A tyrosine on a helix of the phage gp6-like head-tail connector protein stood out at the site examined here, because two loops of the starting nanobody, CDR2 and CDR3, met against it. Other aromatic side chains lay nearby, bordered by acidic and basic ones.

Target sequence: MAEPNMKNEYSERFDQLRKNRVEMSFHKYGPAKTNFKDKLVDALKTHDLCIEKYKETKNTEYLVDAANYLMFEFMYPQLDGAYFKATDSDESAGTVGEAIGEWGL

Starting nanobody: QVQLVESGGGLVQAGGSLRLSCAASGLTSELKAMAWFRRAPGKEREFVAAIILNNGNTYYADSVKGRFTISRDHAKNTVSLQMNSLRPEDTAVYYCAATRLGILLNVDRLEDYDYWGQGTRVTVSA

Computed backbone of the complex, before any changes:
């Protein structure tokens, strides 16, 4: 039974670039909680603008930015009624990765 | 649909001052930052200064830091660039630009800016 090669299925470089961009944003705009919980920045709209810029320029840095806006909407949802409900089944591993993932449990 | 109109350019002697203005009209409520770029003869557009509209933070290219000041007038949707101690190498067409991209903005990344003015010429004579 073949195991996935995680270097082909996951990018730690992408994660590090995302974190670096968030740190830069903190210095420019202050904490993410203030900007997104208080709706000073529309996360989903700005995500869509980043995708447009990626398509226009082919600069993948905009994908790094887009992923961060999705993370901010996840953390501080602005859509009314937003919630998280894991789909845990043999066919969908909703919360299983959180328990097994980087912690090695 | 945002229109940007620059004004205030002209001819000035080295060591002199000019103040540029950029008036924004249209759907300006979506704008998150405004900036000045410039294009010297035979060169590409380069970043000069930016202001983040929601918090007033400003950023400057190293070549103008300490000599130029970007500011905004809330009442008139106007951004200004005060240029002091002008040098012949500041000669360029100056462009006002505006972006809808907020947080994670690279203030000097040209492609972030959605709207551009037609430019105002500044000539600094020796």
């Amino acid at each position: 039974m073949a195991e996935p090669n995680m270097k082909n299925e996951y990018s730690e470089r992408f994660d590090q670039l995302r974190k670096n961009r968030v740190e830069m944003s903190f210095h420019k705009y202050g904490p993410a909680k203030t900007n997104f919980k208080d709706k000073l920045v529309d996360a989903l709209k700005t995500h869509d603008l980043c995708i447009e810029k990626y398509k226009e320029t082919k600069n993948t840095e905009y994908l790094v930015d887009a992923a961060n806006y999705l993370m901010f909407e996840f953390m501080y949802p602005q859509l009314d009624g937003a919630y998280f409900k894991a789909t845990d089944s043999d066919e969908s591993a909703g919360t299983v990765g959180e328990a097994i993932g980087e912690w090695g449990l | 649909q945002v229109q940007l109109v620059e004004s205030g350019g002209g001819l000035v002697q080295a060591g002199g001052s000019l103040r540029l203005s950029c008036a924004a009209s249209g759907l300006t409520s979506e704008l998150k930052a405004m900036a000045w770029f410039r294009r010297a003869p035979g060169k590409e557009r380069e970043f000069v200064a930016a202001i983040i509209l929601n918090n007033g933070n400003t950023y400057y290219a190293d070549s103008v830091k300490g000599r130029f000041t970007i500011s905004r007038d809330h009442a008139k949707n106007t951004v200004s660039l005060q240029m002091n101690s002008l040098r012949p190498e500041d000669t360029a067409v100056y462009y006002c630009a505006a972006t809808r991209l907020g947080i994670l903005l690279n203030v000097d990344r040209l492609e972030d800016y959605d709207y551009w003015g037609q430019g105002t010429r500044v000539t600094v004579s020796a």

That tyrosine was target Y29, with residues numbered sequentially along each chain and not by an antibody scheme. All structures and effects on binding described here were computed, not measured.

## Round 1

The nanobody replacements R100→H/I103→L/N106→R decreased predicted affinity. In the starting CDR3, R100 had rested on target L49, I103 had nestled among target Y29, F36, V41 and Y69, and N106 had grazed target R21, K28 and E61. The variant could not be placed reliably, so no single replacement could be blamed.

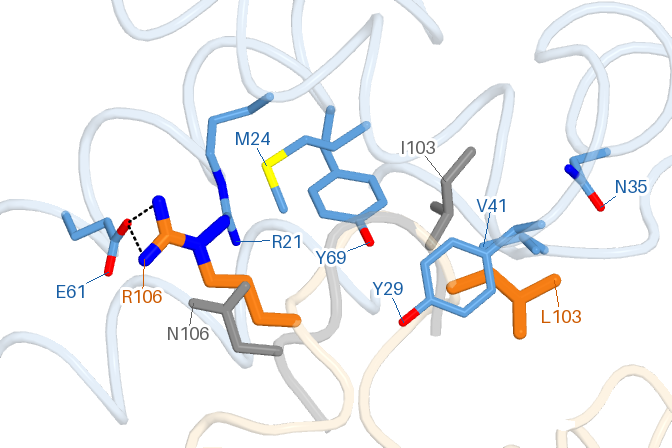
I103→L and N106→R near target R21, Y29 and Y69, with old side chains gray, new ones orange and target residues blue. These views use one predicted model apiece and draw its polar contacts as dashes; the text counts only contacts that most of the models share.

## Round 2

With N106→D, predicted affinity stayed about level. The new carboxylate formed salt bridges with target R21 and K28, but binder L104 lost its packing on target S25 and D65, and binder L105 its backbone hydrogen bond to target K28. Gains and losses may have cancelled.

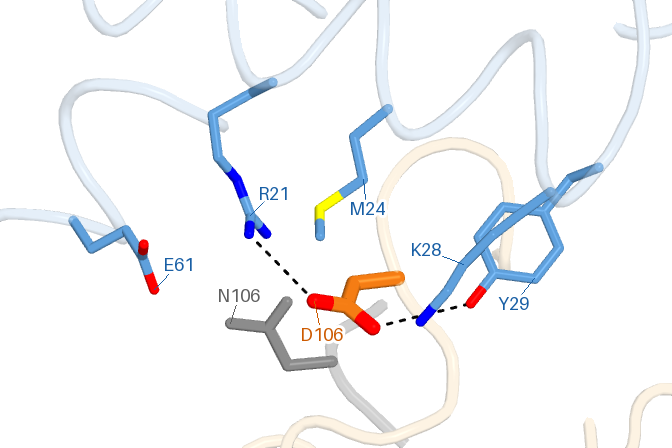
N106→D with target R21, K28 and E61.

## Round 3

L104→E was predicted to diminish binding. This CDR3 leucine had lain against target R21, S25, D65, N68 and Y69. No dependable structure emerged for the variant, but burying a carboxylate beside target D65 would plausibly be costly.

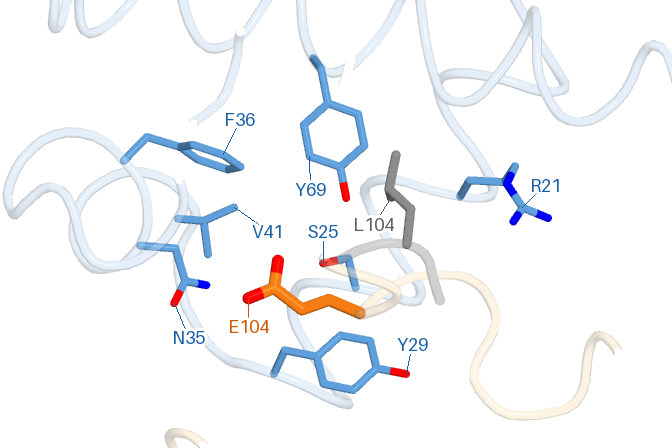
L104→E with target R21, S25, Y29 and Y69.

## Round 4

N54→S, in CDR2, left the modelled interaction essentially unchanged. The asparagine had only brushed target Y29 and N35, and the shorter serine found no lasting partner, so there was apparently little to lose.

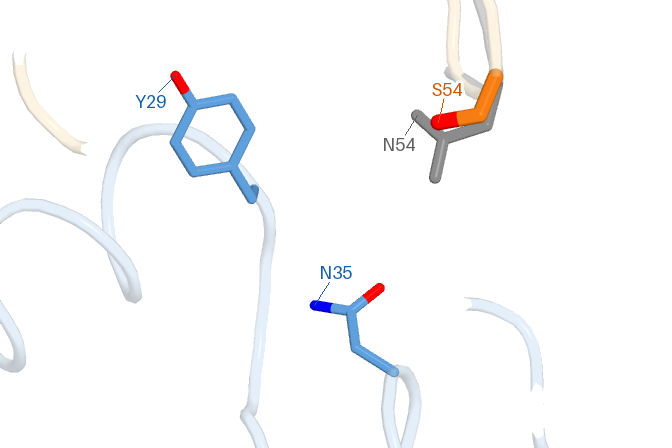
N54→S with target Y29 and N35.

## Round 5

E30→D/N57→Y/I103→L made little difference to predicted affinity. Binder D30 kept the salt bridge to target K45, while binder Y57 leaned on target K28 instead of hydrogen-bonding to its backbone. Binder L103 still met target Y29 and F36 and also reached N35 and F72, suggesting that this aromatic pocket accepted more than one hydrophobic shape.

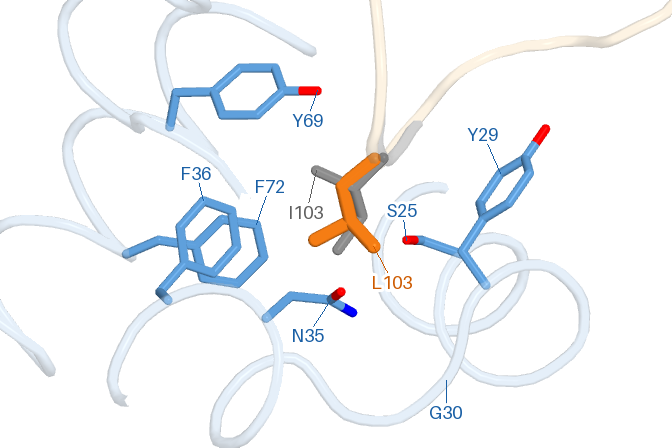
I103→L with target Y29, F36, Y69 and F72.

## Round 6

After N55→D/G102→N/L105→P, the modelled interaction got weaker. Binder N55 and the backbone of binder L105 had both hydrogen-bonded to target K28, and binder G102 had sat just within reach of target Y29, T46 and Y69. The new binding geometry was uncertain, and the three effects could not be separated.

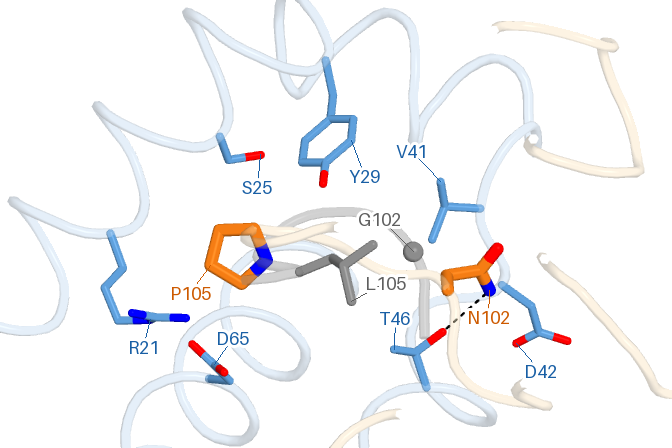
L105→P and G102→N with target R21, Y29, T46 and D65.

## Round 7

R109→N was expected to reduce affinity. Although close to the like charge of target R21, this CDR3 arginine had formed salt bridges with target E61 and D65 and lain against Y62. The variant gave no trustworthy pose, but a short, neutral amide could not have supplied those ion pairs.

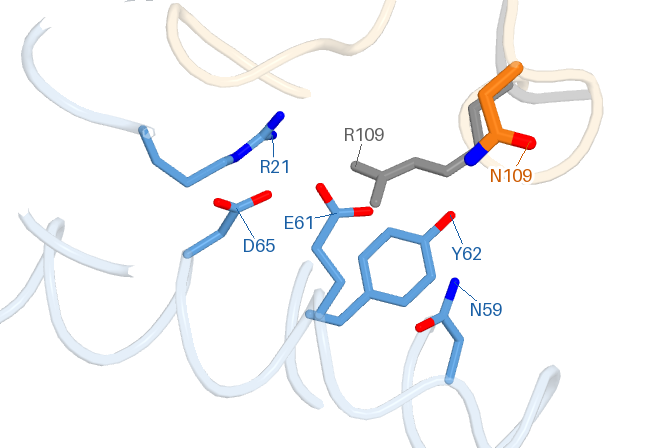
R109→N with target R21, E61, Y62 and D65.

## Round 8

Taken alone, E30→D had no appreciable effect on predicted binding. Either acid at this CDR1 position paired with target K45, so the difference in length seemed unimportant.

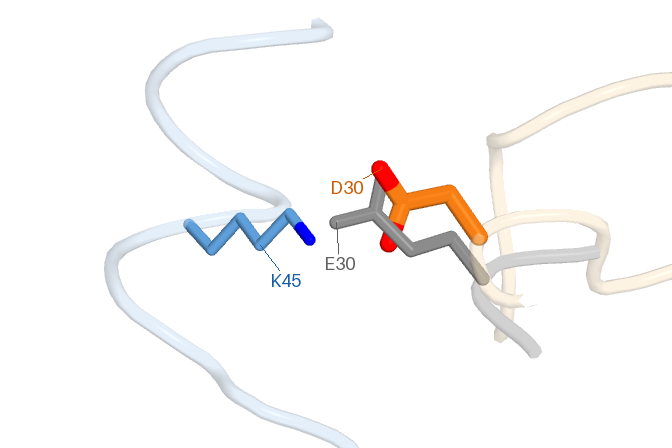
E30→D with target K45.

## Round 9

L104→T kept predicted affinity about where it was. Threonine preserved the backbone hydrogen bond to target R21 and the packing on target D65 and Y69, and added a backbone bond to Y69. A smaller neutral residue thus seemed acceptable where glutamate had not been.

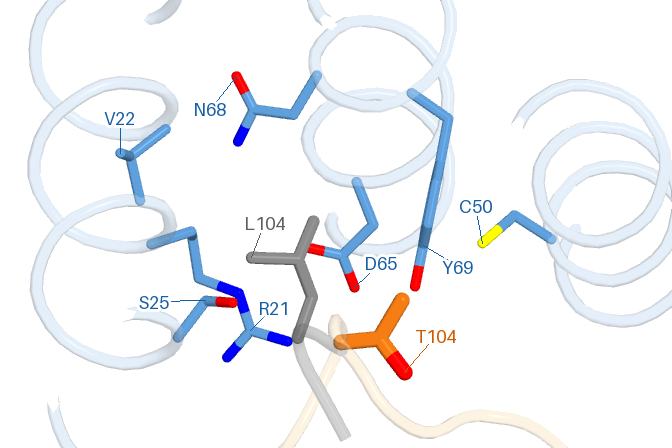
L104→T with target R21, D65 and Y69.

## Round 10

The combination N54→T/Y59→E/R100→Y was roughly neutral for modelled binding. Binder T54 held no steady contact, binder E59 lay on target K28 without forming a salt bridge, and binder Y100 only skimmed target L49. New backbone hydrogen bonds from CDR3 to target S25 and Y69 came with the loss of one to K28.

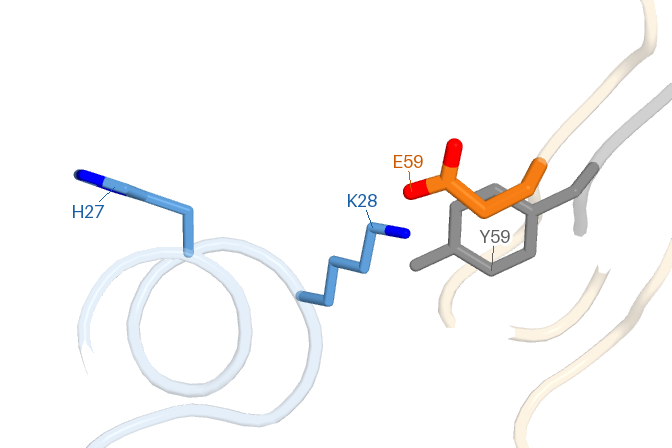
Y59→E with target H27 and K28.

## Round 11

With D114→Q, predicted affinity decreased. The aspartate, late in CDR3, had formed a salt bridge with target K53. Loss of that charge pairing was the likely cause, although the variant's own contacts could not be established.

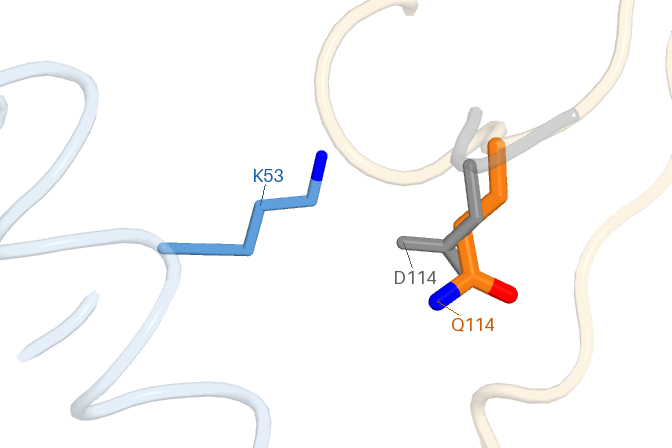
D114→Q with target K53.

## Round 12

R109→L weakened the modelled interaction and left the nanobody's placement unresolved. Leucine might still have covered target Y62, but like asparagine it offered no charge to target E61 and D65. The two results together pointed to a need for arginine's charge or reach.

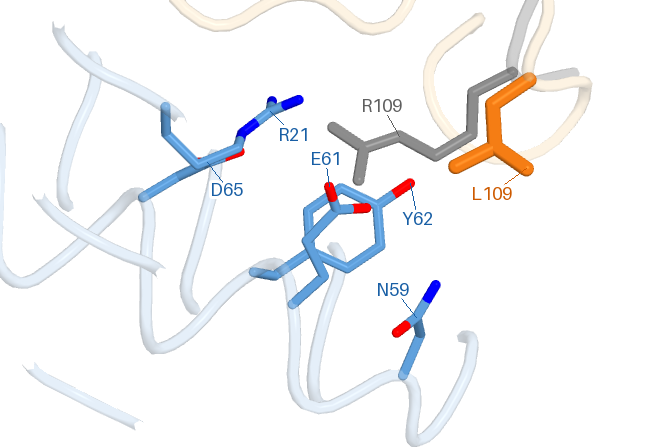
R109→L with target E61, Y62 and D65.

## Round 13

N106→E scarcely moved predicted affinity. Like aspartate, glutamate paired with target R21 and K28, while binder L105 again lost its backbone bond to K28 and binder L101 slipped off target K53. Additional salt bridges at this position again brought no net benefit.

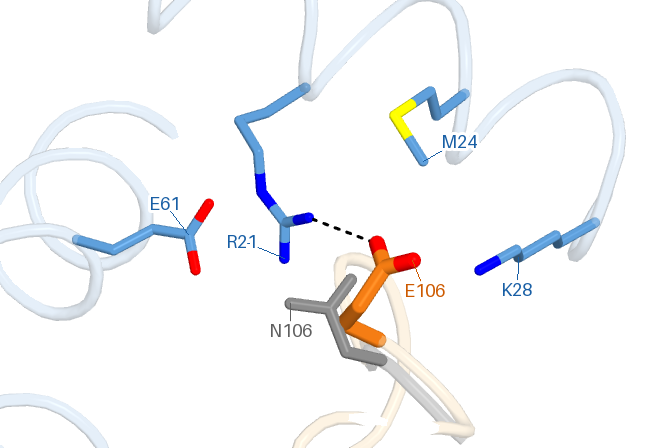
N106→E with target R21, M24 and K28.

## Round 14

R100→Y/R109→W/Y113→F was predicted to diminish binding, and no reliable complex emerged. Binder Y100 had been tolerated in round 10, and binder Y113 had hardly touched target K53. Suspicion therefore fell on losing the salt bridges of binder R109, though this round did not isolate it.

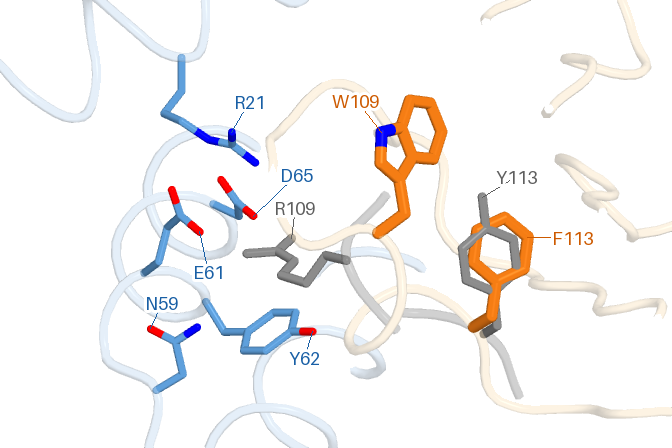
R109→W and Y113→F, with the variant laid onto the earlier design's pose and target E61, Y62 and D65 drawn.

## Round 15

Y113→Q left expected affinity much the same. Glutamine, like tyrosine, made only glancing contact with target K53, as suits a peripheral position. No replacement had yet been carried forward, and the starting nanobody remained the best design so far.

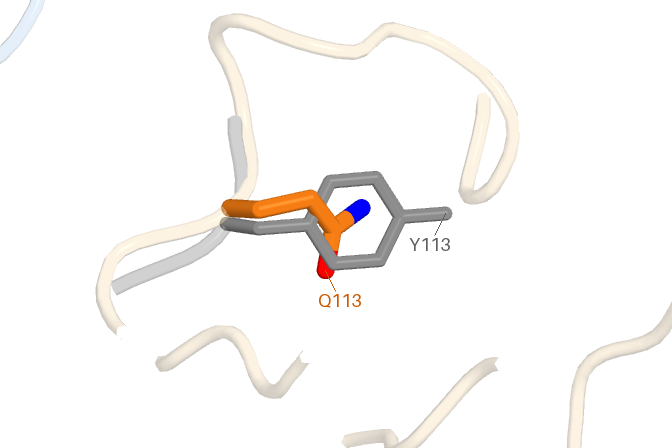
Y113→Q, with no target residue near enough to be drawn.

## Round 16

N54→R/I103→F/E111→A greatly increased predicted affinity, and all three were carried forward. Binder R54 reached partners that the shorter side chains had not engaged, hydrogen-bonding to target N35 and the backbone of Y29 and resting on L40. Binder F103 settled among target S25, Y29, A32, N35, F36 and F72, and its backbone hydrogen bond moved from target Y69 to S25. Binder A111 gave up contact with target T57 but retained its packing on Y62 and backbone bond to K53.

A phenyl ring may have filled the aromatic pocket better than isoleucine or leucine, and arginine may have secured its edge. No variant separated the three contributions, however.

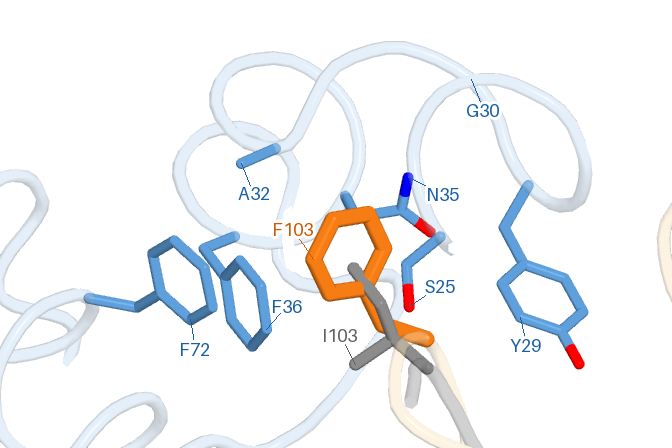
I103→F with target S25, Y29, A32, N35, F36 and F72.

## Round 17

Added to the new best design so far, I52→Y was expected to enhance affinity and was kept. Both side chains at this CDR2 position lay against target Y29, but the ring perhaps offered it a broader surface. Binder Y59 also gained contact with target Y29, and binder N106 a hydrogen bond to target R21, while binder R54 lost its bond to target N35.

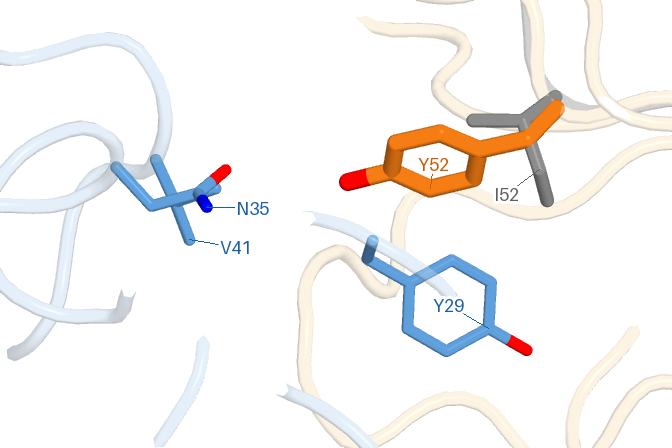
I52→Y with target Y29, N35 and V41.

## Round 18

With L105→P, the modelled interaction got stronger, and the replacement was retained. Leucine had touched target Y29 and bonded to it through the backbone. Proline instead fitted against target R21, M24 and D65 with a backbone hydrogen bond to K28, while binder L104 took over the bond to target Y29.

Proline's ring restricts the backbone and may have favored a loop shape suited to this surface. The same replacement had been part of the unfavorable trio in round 6, where its companions or the earlier background may have masked its value.

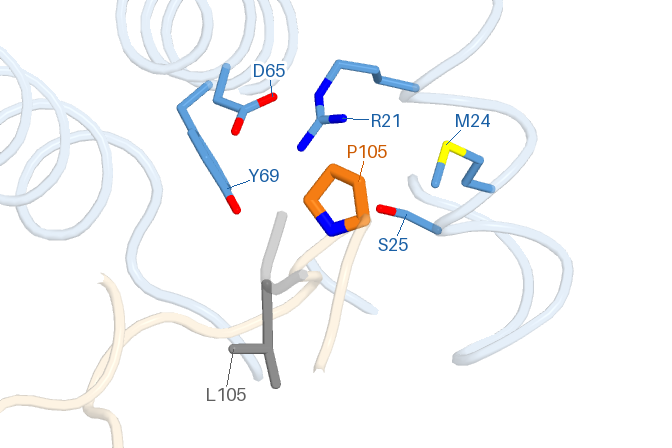
L105→P, with the old binder laid onto the new pose and target R21, M24 and D65 drawn.

## The final design and the target's preferences

The best design overall came from round 18 and carried I52→Y/N54→R/I103→F/L105→P/E111→A. Its interface was modelled with confidence, and its predicted affinity was far above that of the start.

Final nanobody: QVQLVESGGGLVQAGGSLRLSCAASGLTSELKAMAWFRRAPGKEREFVAAIYLRNGNTYYADSVKGRFTISRDHAKNTVSLQMNSLRPEDTAVYYCAATRLGFLPNVDRLADYDYWGQGTRVTVSA

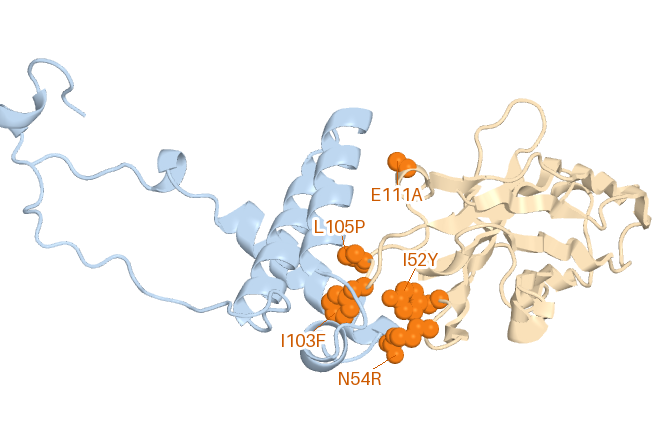
The whole final complex, with the target pale blue, the binder pale orange and side chains that differ from the start as orange spheres.

The predictions favored a hydrophobic center supported by specific charge pairs. In the best combination, binder F103 occupied the pocket lined by target Y29, F36 and F72, with a long R54 reaching target L40 and a small A111 bonding through its backbone to target K53, although these three were supported only as a set. An aromatic residue at binder 52, against target Y29, and proline at binder 105, against target R21, M24 and D65, each added to predicted affinity. The charge pairs called for arginine at binder 109, facing target E61 and D65, and an acid at binder 114, facing target K53.

The models disfavored removing either charge or placing glutamate at binder 104, where neutral leucine or threonine fitted. Acids at binder 106 and the single replacements at binder 30 and 113 were tolerated but brought no predicted gain.